Mutating a minibinder against an archaeal chorismate pyruvate-lyase

Target, chorismate pyruvate-lyase from Archaea: MKFEEIEKKLSPVHRILLTTDGSVTSVLEALFGQVEVETELQKVIKAGERVASLLEIHKGNNVNMRVVILRAGEINTTYAVSLTPVERIEPEFRGYILKEDIPIGRIMKRLKIESRRELRNYSVVRAGKKLSRIFRISPDEAVLRRNYNIIREKKIMMNITEFFPCSLYKFNRK

Starting binder, 63 residues: MDLDFLEILRLFLGDEYEEFLKSIPDEVTFEAFLNSVTFEQFIIYIANGVDVFREAYNEFRRR

A model of the two together, with the target as the first chain:
């Protein structure tokens, strides 16, 4: 499979998603209208060495892991995995994150909380069995992955990995 | 061993975790495998699903 060629020919939608310093949810809402969140998994884990290094926290600190699917109408547009140091969640965030299927970007806008997004890396990978079922694509089809930090007050508030089907641009008229 | 990757794997696999572990022929090389992958690659495997994860482990074993 020649994913290097696919990376060179990313659709305009994917180029916007990759380069935006704003919320992915906001971009998707501009393209598709209302976006809803489906939470697949949310649990608190203890940070080991690699998660602690990733988030710049201490080993043993509590980290909230959240796995969501972003849906525009009948279309699953995004599969996302986030890691959030629990002690860095301000009380006003905590209620929204724990209780609601709301994207973090929308919560931050609603509460007018300032943050910066810092892209760490991206790649094009195959979907595999799980993402192919979620996105209704072949397991050998390409998905775009990006990983970034949300920075607030010079600290990593959250690390997020997002996957998008490379055929996502086919959804921008719906 | 880095316990958070193993704990993350457990959470993603849920009820399938114990069966997955029974399918692993050598726990020592599995631990070595988990220690050899980056965070990014680990999340890619998790998102791909257990079959791709097992394929990656088996490829690691053959080295």
């Amino acid at each position: 499979m020649k994913f290097e060629e696919i990376e060179k020919k990313l659709s305009p939608v994917h180029r916007i998603l990759l380069t935006t310093d704003g919320s992915v949810t906001s971009v998707l809402e501009a393209l598709f209208g209302q976006v809803e969140v489906e939470t697949e998994l949310q649990k608190v884990i203890k940070a080991g060495e690699r998660v602690a290094s990733l988030l710049e926290i201490h080993k043993g600190n509590n980290v909230n892991m959240r796995v969501v699917i972003l849906r525009a109408g009948e279309i699953n547009t995004t599969y996302a995995v986030s890691l959030t140091p629990v002690e860095r969640i301000e009380p006003e965030f905590r209620g929204y994150i724990l209780k609601e299927d709301i994207p973090i970007g929308r919560i931050m806008k609603r509460l007018k909380i300032e943050s910066r997004r810092e892209l760490r890396n991206y790649s094009v990978v195959r979907a595999g069995k799980k993402l192919s079922r979620i996105f209704r694509i072949s397991p050998d089809e390409a998905v775009l992955r990006r990983n970034y930090n949300i920075i607030r007050e010079k600290k990593i508030m959250m690390n997020i990995t997002e996957f998008f089907p490379c055929s996502l641009y086919k959804f921008n008229r719906k | 061993m880095d316990l958070d990757f193993l704990e993350i794997l457990r959470l993603f696999l849920g009820d399938e975790y114990e069966e997955f572990l029974k399918s692993i022929p050598d726990e020592v090389t599995f631990e070595a495998f988990l220690n050899s992958v980056t965070f990014e690659q680990f999340i890619i495997y998790i998102a791909n699903g257990v079959d791709v994860f097992r394929e990656a482990y088996n490829e690691f074993r053959r080295r």

The site spans a sheet of the target, including M65, V81 and F163, flanked by segments around R50 and K129. All structures and binding outcomes here come from computation, not measurement. Each round mutates the parent, the best binder so far, and is compared with it.

1. Problem: What follows from E to Q at position 7 with A to E at position 47? Solution: The pair is strongly disfavored by the calculation. In the parent, E7 rests on target I45, and A47 sits against target Y79, L131 and F163. The mutant has no reliable pose. A charge among those greasy residues is plausibly costly, but the mutations are not tested separately.

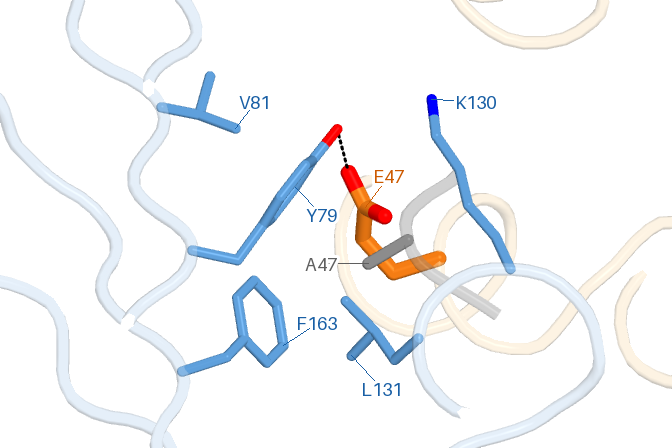
A to E at position 47 near target Y79, L131 and F163, with the old side chain gray, the new one orange and target residues blue. Each close-up shows one of several predicted models, with close polar atoms joined by dashes; the text goes by what most predictions agree on, which may be fewer bonds.

2. Problem: How does G to W at position 49 fare? Solution: The calculation heavily disfavors it. Binder G49, in a loop, only grazes target K130, and with tryptophan the binder cannot be placed confidently. The loop may need glycine's flexibility or small size.

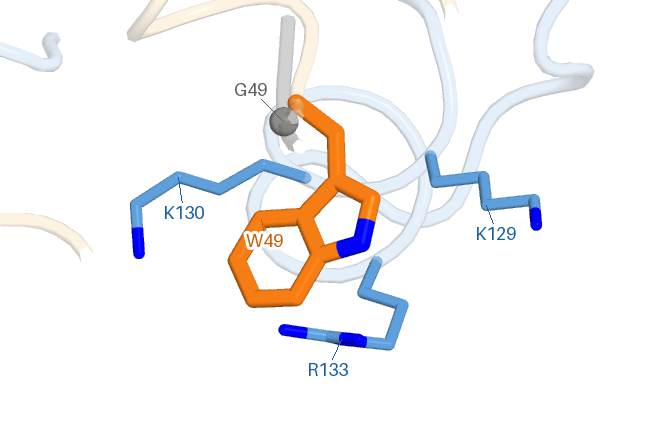
G to W at position 49, with target K129, K130 and R133.

3. Problem: What about F to I at position 12 with A to W at position 47? Solution: Together they are strongly disfavored. Binder F12 covers target M65, V67 and V81, while A47 nestles by target Y79, L131 and F163. No dependable pose remains. Isoleucine may underfill one spot, or tryptophan overfill the other.

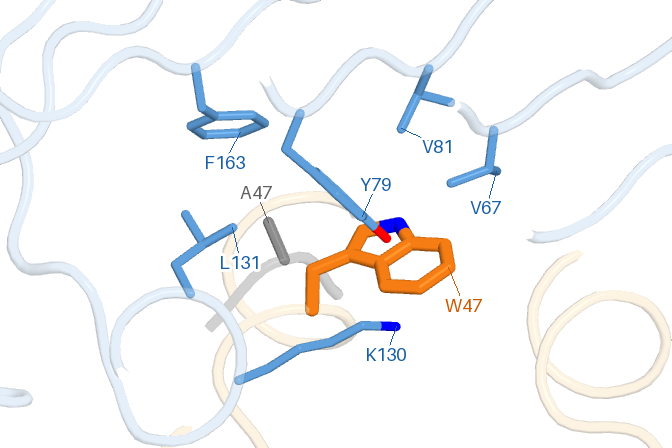
A to W at position 47, laid onto the parent's pose, with target Y79, L131 and F163.

4. Problem: What does F to R at position 5 do? Solution: It is disfavored by a wide margin. The ring of binder F5 lies against target R50, and the mutant's placement is uncertain. Arginine probably replaces a comfortable contact with repulsion between positive charges.

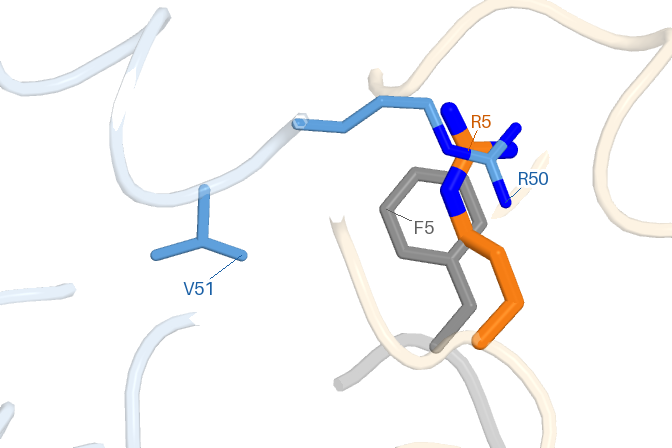
F to R at position 5, laid onto the parent's pose, with target R50 and V51.

5. Problem: How do E to Y at position 40 and I to M at position 44 fare together? Solution: The calculation strongly disfavors them. Binder E40 forms a salt bridge with target R120 and hydrogen-bonds to N121, while binder I44 lies on target V125 and R145. The mutant yields no trustworthy pose. Tyrosine cannot supply the salt bridge, though methionine may also contribute.

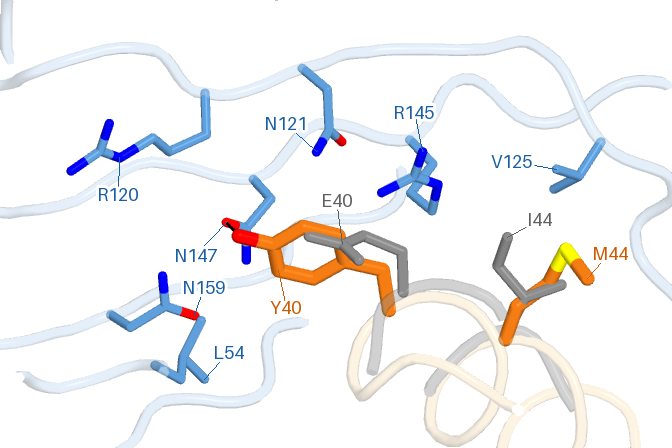
E to Y at position 40 and I to M at position 44, with target R120, N121, V125 and R145.

6. Problem: What comes of I to F at position 44 with N to I at position 48? Solution: This pair is also heavily disfavored. Binder N48 hydrogen-bonds to the backbone of target R126 and A127, which an isoleucine side chain cannot do, and phenylalanine may crowd target V125. Without a convincing pose, either explanation remains possible.

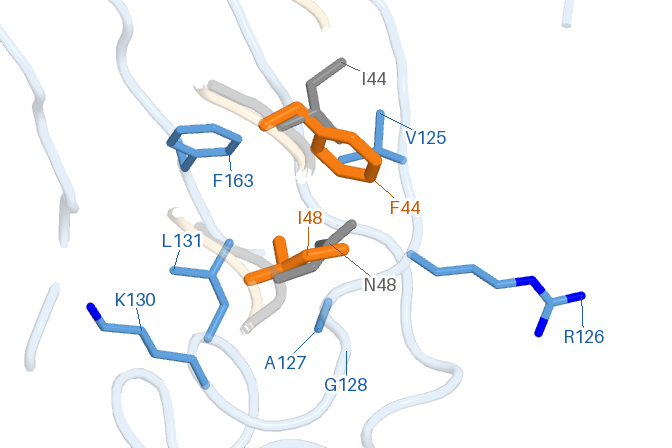
N to I at position 48 and I to F at position 44, with target V125, R126 and A127.

7. Problem: How does D to S at position 4 compare? Solution: The calculation has no real preference, so the parent stays. Binder D4 hydrogen-bonds to the backbone of target G48 and V51. Serine keeps the bond to G48 and leans on target A47 and V51, suggesting that a negative charge is not essential.

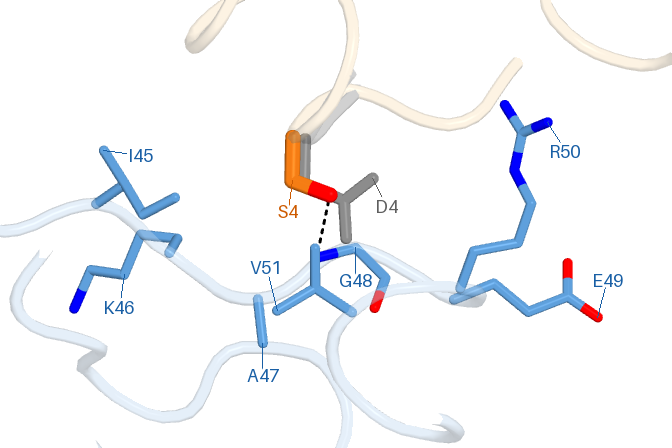
D to S at position 4, with target A47, G48 and V51.

8. Problem: What happens with L to I at position 11? Solution: It is neither favored nor disfavored, and is not kept. Both side chains touch target K43 and M65. Isoleucine also reaches target L41, as binder F12 now does, but the added contact brings no evident predicted gain.

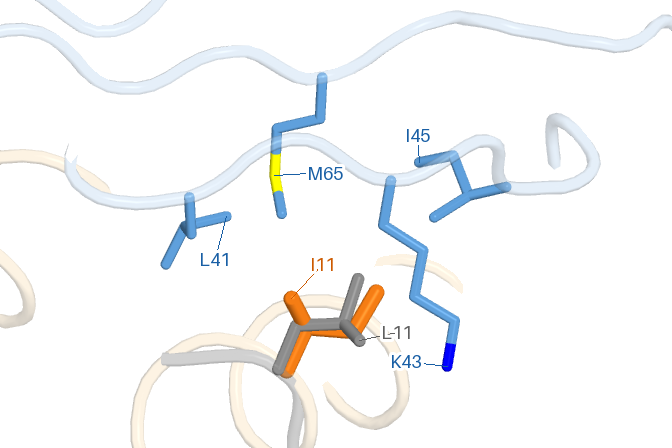
L to I at position 11, with target L41, K43 and M65.

9. Problem: What does N to D at position 48 bring? Solution: The calculation strongly disfavors it. Binder N48 bonds to the backbone of target R126 and A127, whereas the mutant finds no secure pose. Aspartate has a similar shape but cannot donate hydrogen bonds, so these backbone groups probably want a donor.

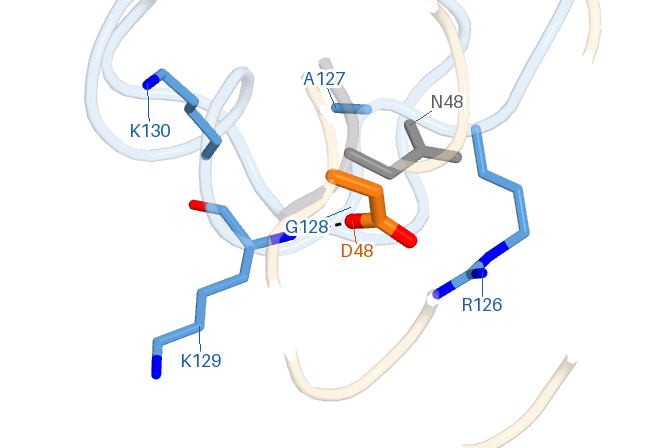
N to D at position 48, with target R126, A127 and G128.

10. Problem: How does I to V at position 8 turn out? Solution: It is sharply disfavored. Binder I8 fits against target I45 and M65, and valine leaves the pose in doubt. Losing one carbon may loosen the packing, though the contacts hardly explain so large an effect.

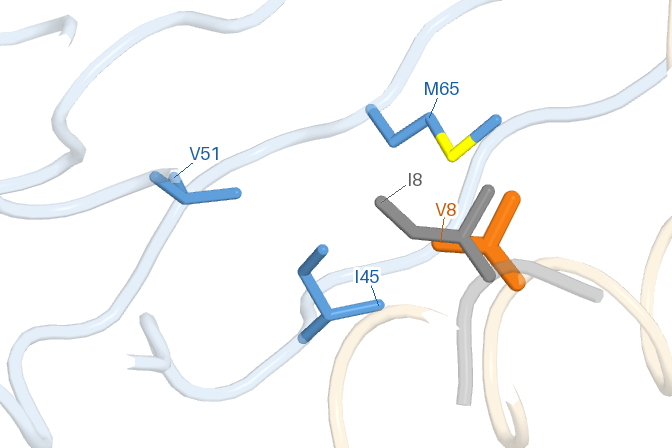
I to V at position 8, with target I45, V51 and M65.

11. Problem: What about I to S at position 43 with E to D at position 55? Solution: The combination is heavily disfavored. Binder I43 presses on target T161 and F163, and binder E55 forms a salt bridge with target R126. No credible pose emerges. Serine gives up hydrophobic bulk and aspartate shortens the acid's reach; either could matter.

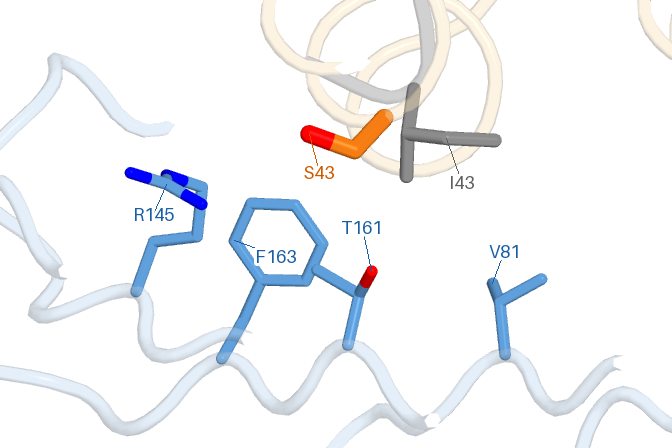
I to S at position 43, laid onto the parent's pose, with target V81, T161 and F163.

12. Problem: What follows from D to K at position 4? Solution: The calculation disfavors it by a large margin. Binder D4 bonds to the backbone of target G48 and V51, while the lysine mutant has no reliable placement. Unlike aspartate or serine, lysine cannot accept hydrogen bonds, and nearby target R50 may repel it.

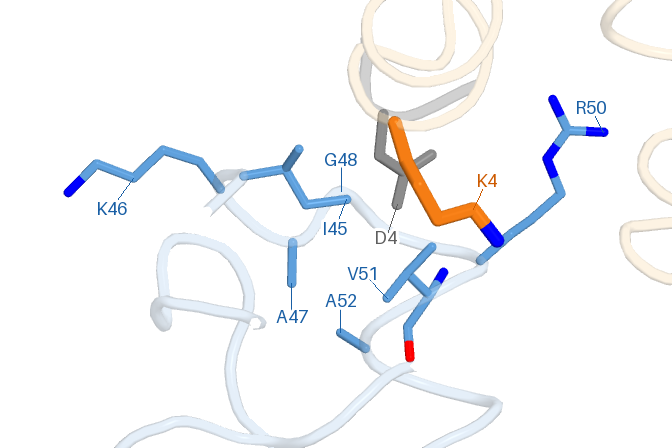
D to K at position 4, laid onto the parent's pose, with target G48, R50 and V51.

13. Problem: What follows from D to E at position 4? Solution: It is favored by the calculation, and the mutant becomes the parent. Glutamate keeps the backbone hydrogen bonds to target G48 and V51 and adds one to R50, although binder E40 loses its packing against target R145. The longer acceptor apparently reaches this backbone better.

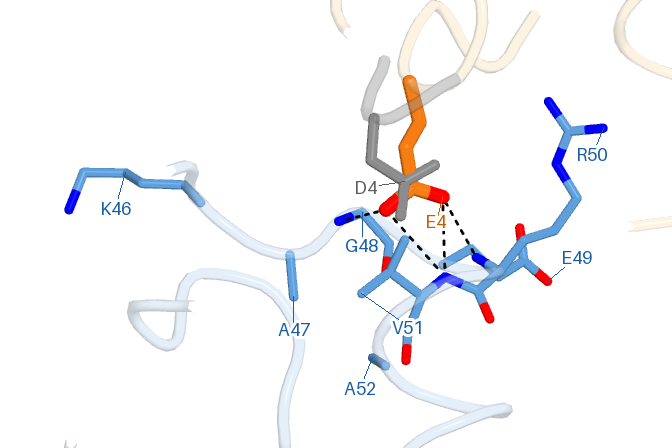
D to E at position 4, with target G48, R50 and V51.

14. Problem: How do F to Y at position 39 and N to Q at position 48 fare? Solution: The calculation favors the pair, and both join E4 in the new parent. Tyrosine touches target L54 and L83, as phenylalanine does. Glutamine, still a donor, keeps the backbone bond to target R126, loses that to A127, and settles against A127 and G128. Binder E40 stops packing on target N121. Neither mutation can be credited alone.

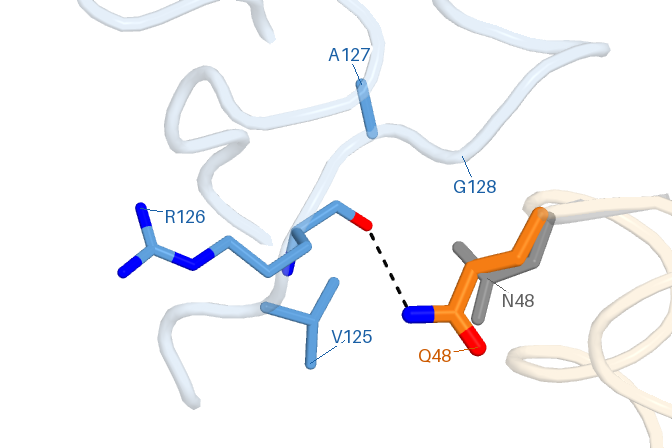
N to Q at position 48, with target R126, A127 and G128.

15. Problem: What does D to E at position 51 do? Solution: The calculation is essentially indifferent, so the parent keeps D51. Aspartate's salt bridge with target K129 gives way to a hydrogen bond with that residue's backbone, seemingly an even trade.

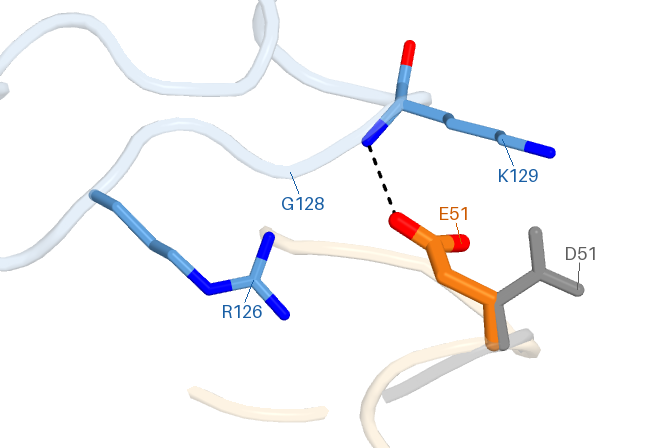
D to E at position 51, with target R126, G128 and K129.

16. Problem: What comes of E to D at position 40 with V to L at position 50? Solution: The pair comes out about level, and neither is kept. Aspartate preserves the salt bridge to target R120 and the hydrogen bond to N121, so either acid appears adequate. Binder position 50 makes no lasting target contact with either side chain.

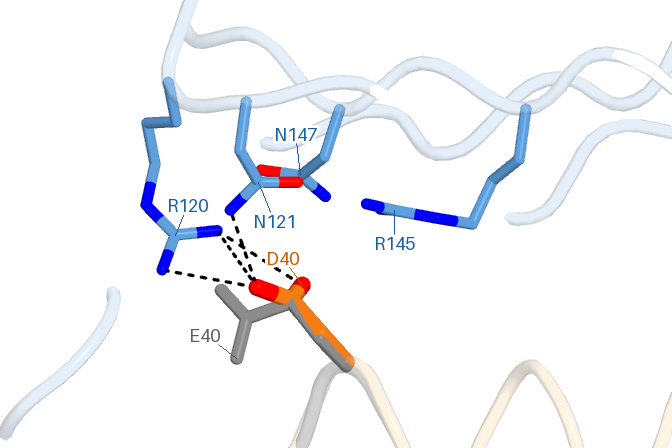
E to D at position 40, with target R120, N121 and R145.

The overall best design comes from round 14 and carries E4, Y39 and Q48. The calculation strongly favors it over the start and predicts its interface with confidence.

Final binder: MDLEFLEILRLFLGDEYEEFLKSIPDEVTFEAFLNSVTYEQFIIYIAQGVDVFREAYNEFRRR

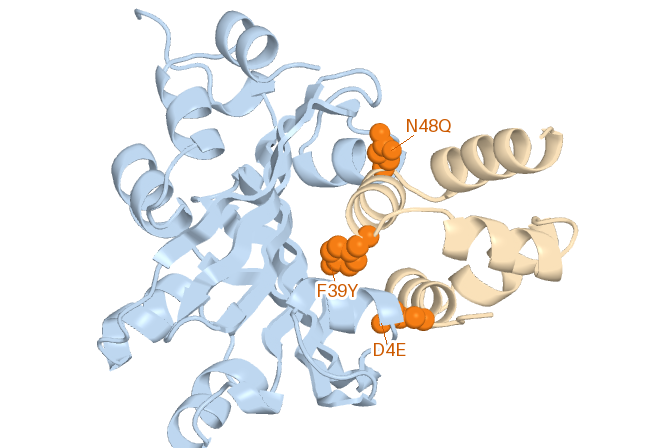
The final complex, target pale blue and binder pale orange, with side chains that differ from the start as orange spheres.

For this target, the predictions favor a hydrophobic binder face: I8, leucine or isoleucine at 11, and F12 around target M65, with an aromatic at 39, I43, I44 and a small A47 across the rest of the site. The evidence at 12, 39, 43, 44 and 47 comes only from paired mutations. At the edges, they favor glutamate at 4 for the backbone around target G48, F5 against target R50, an acid at 40 for target R120, a neutral amide at 48 for the backbone of target R126, and an acid at 51 by target K129. They argue against positive charge at binder positions 4 and 5, valine at 8, aspartate at 48, tryptophan in place of G49 and, less certainly, charge or bulk at 47.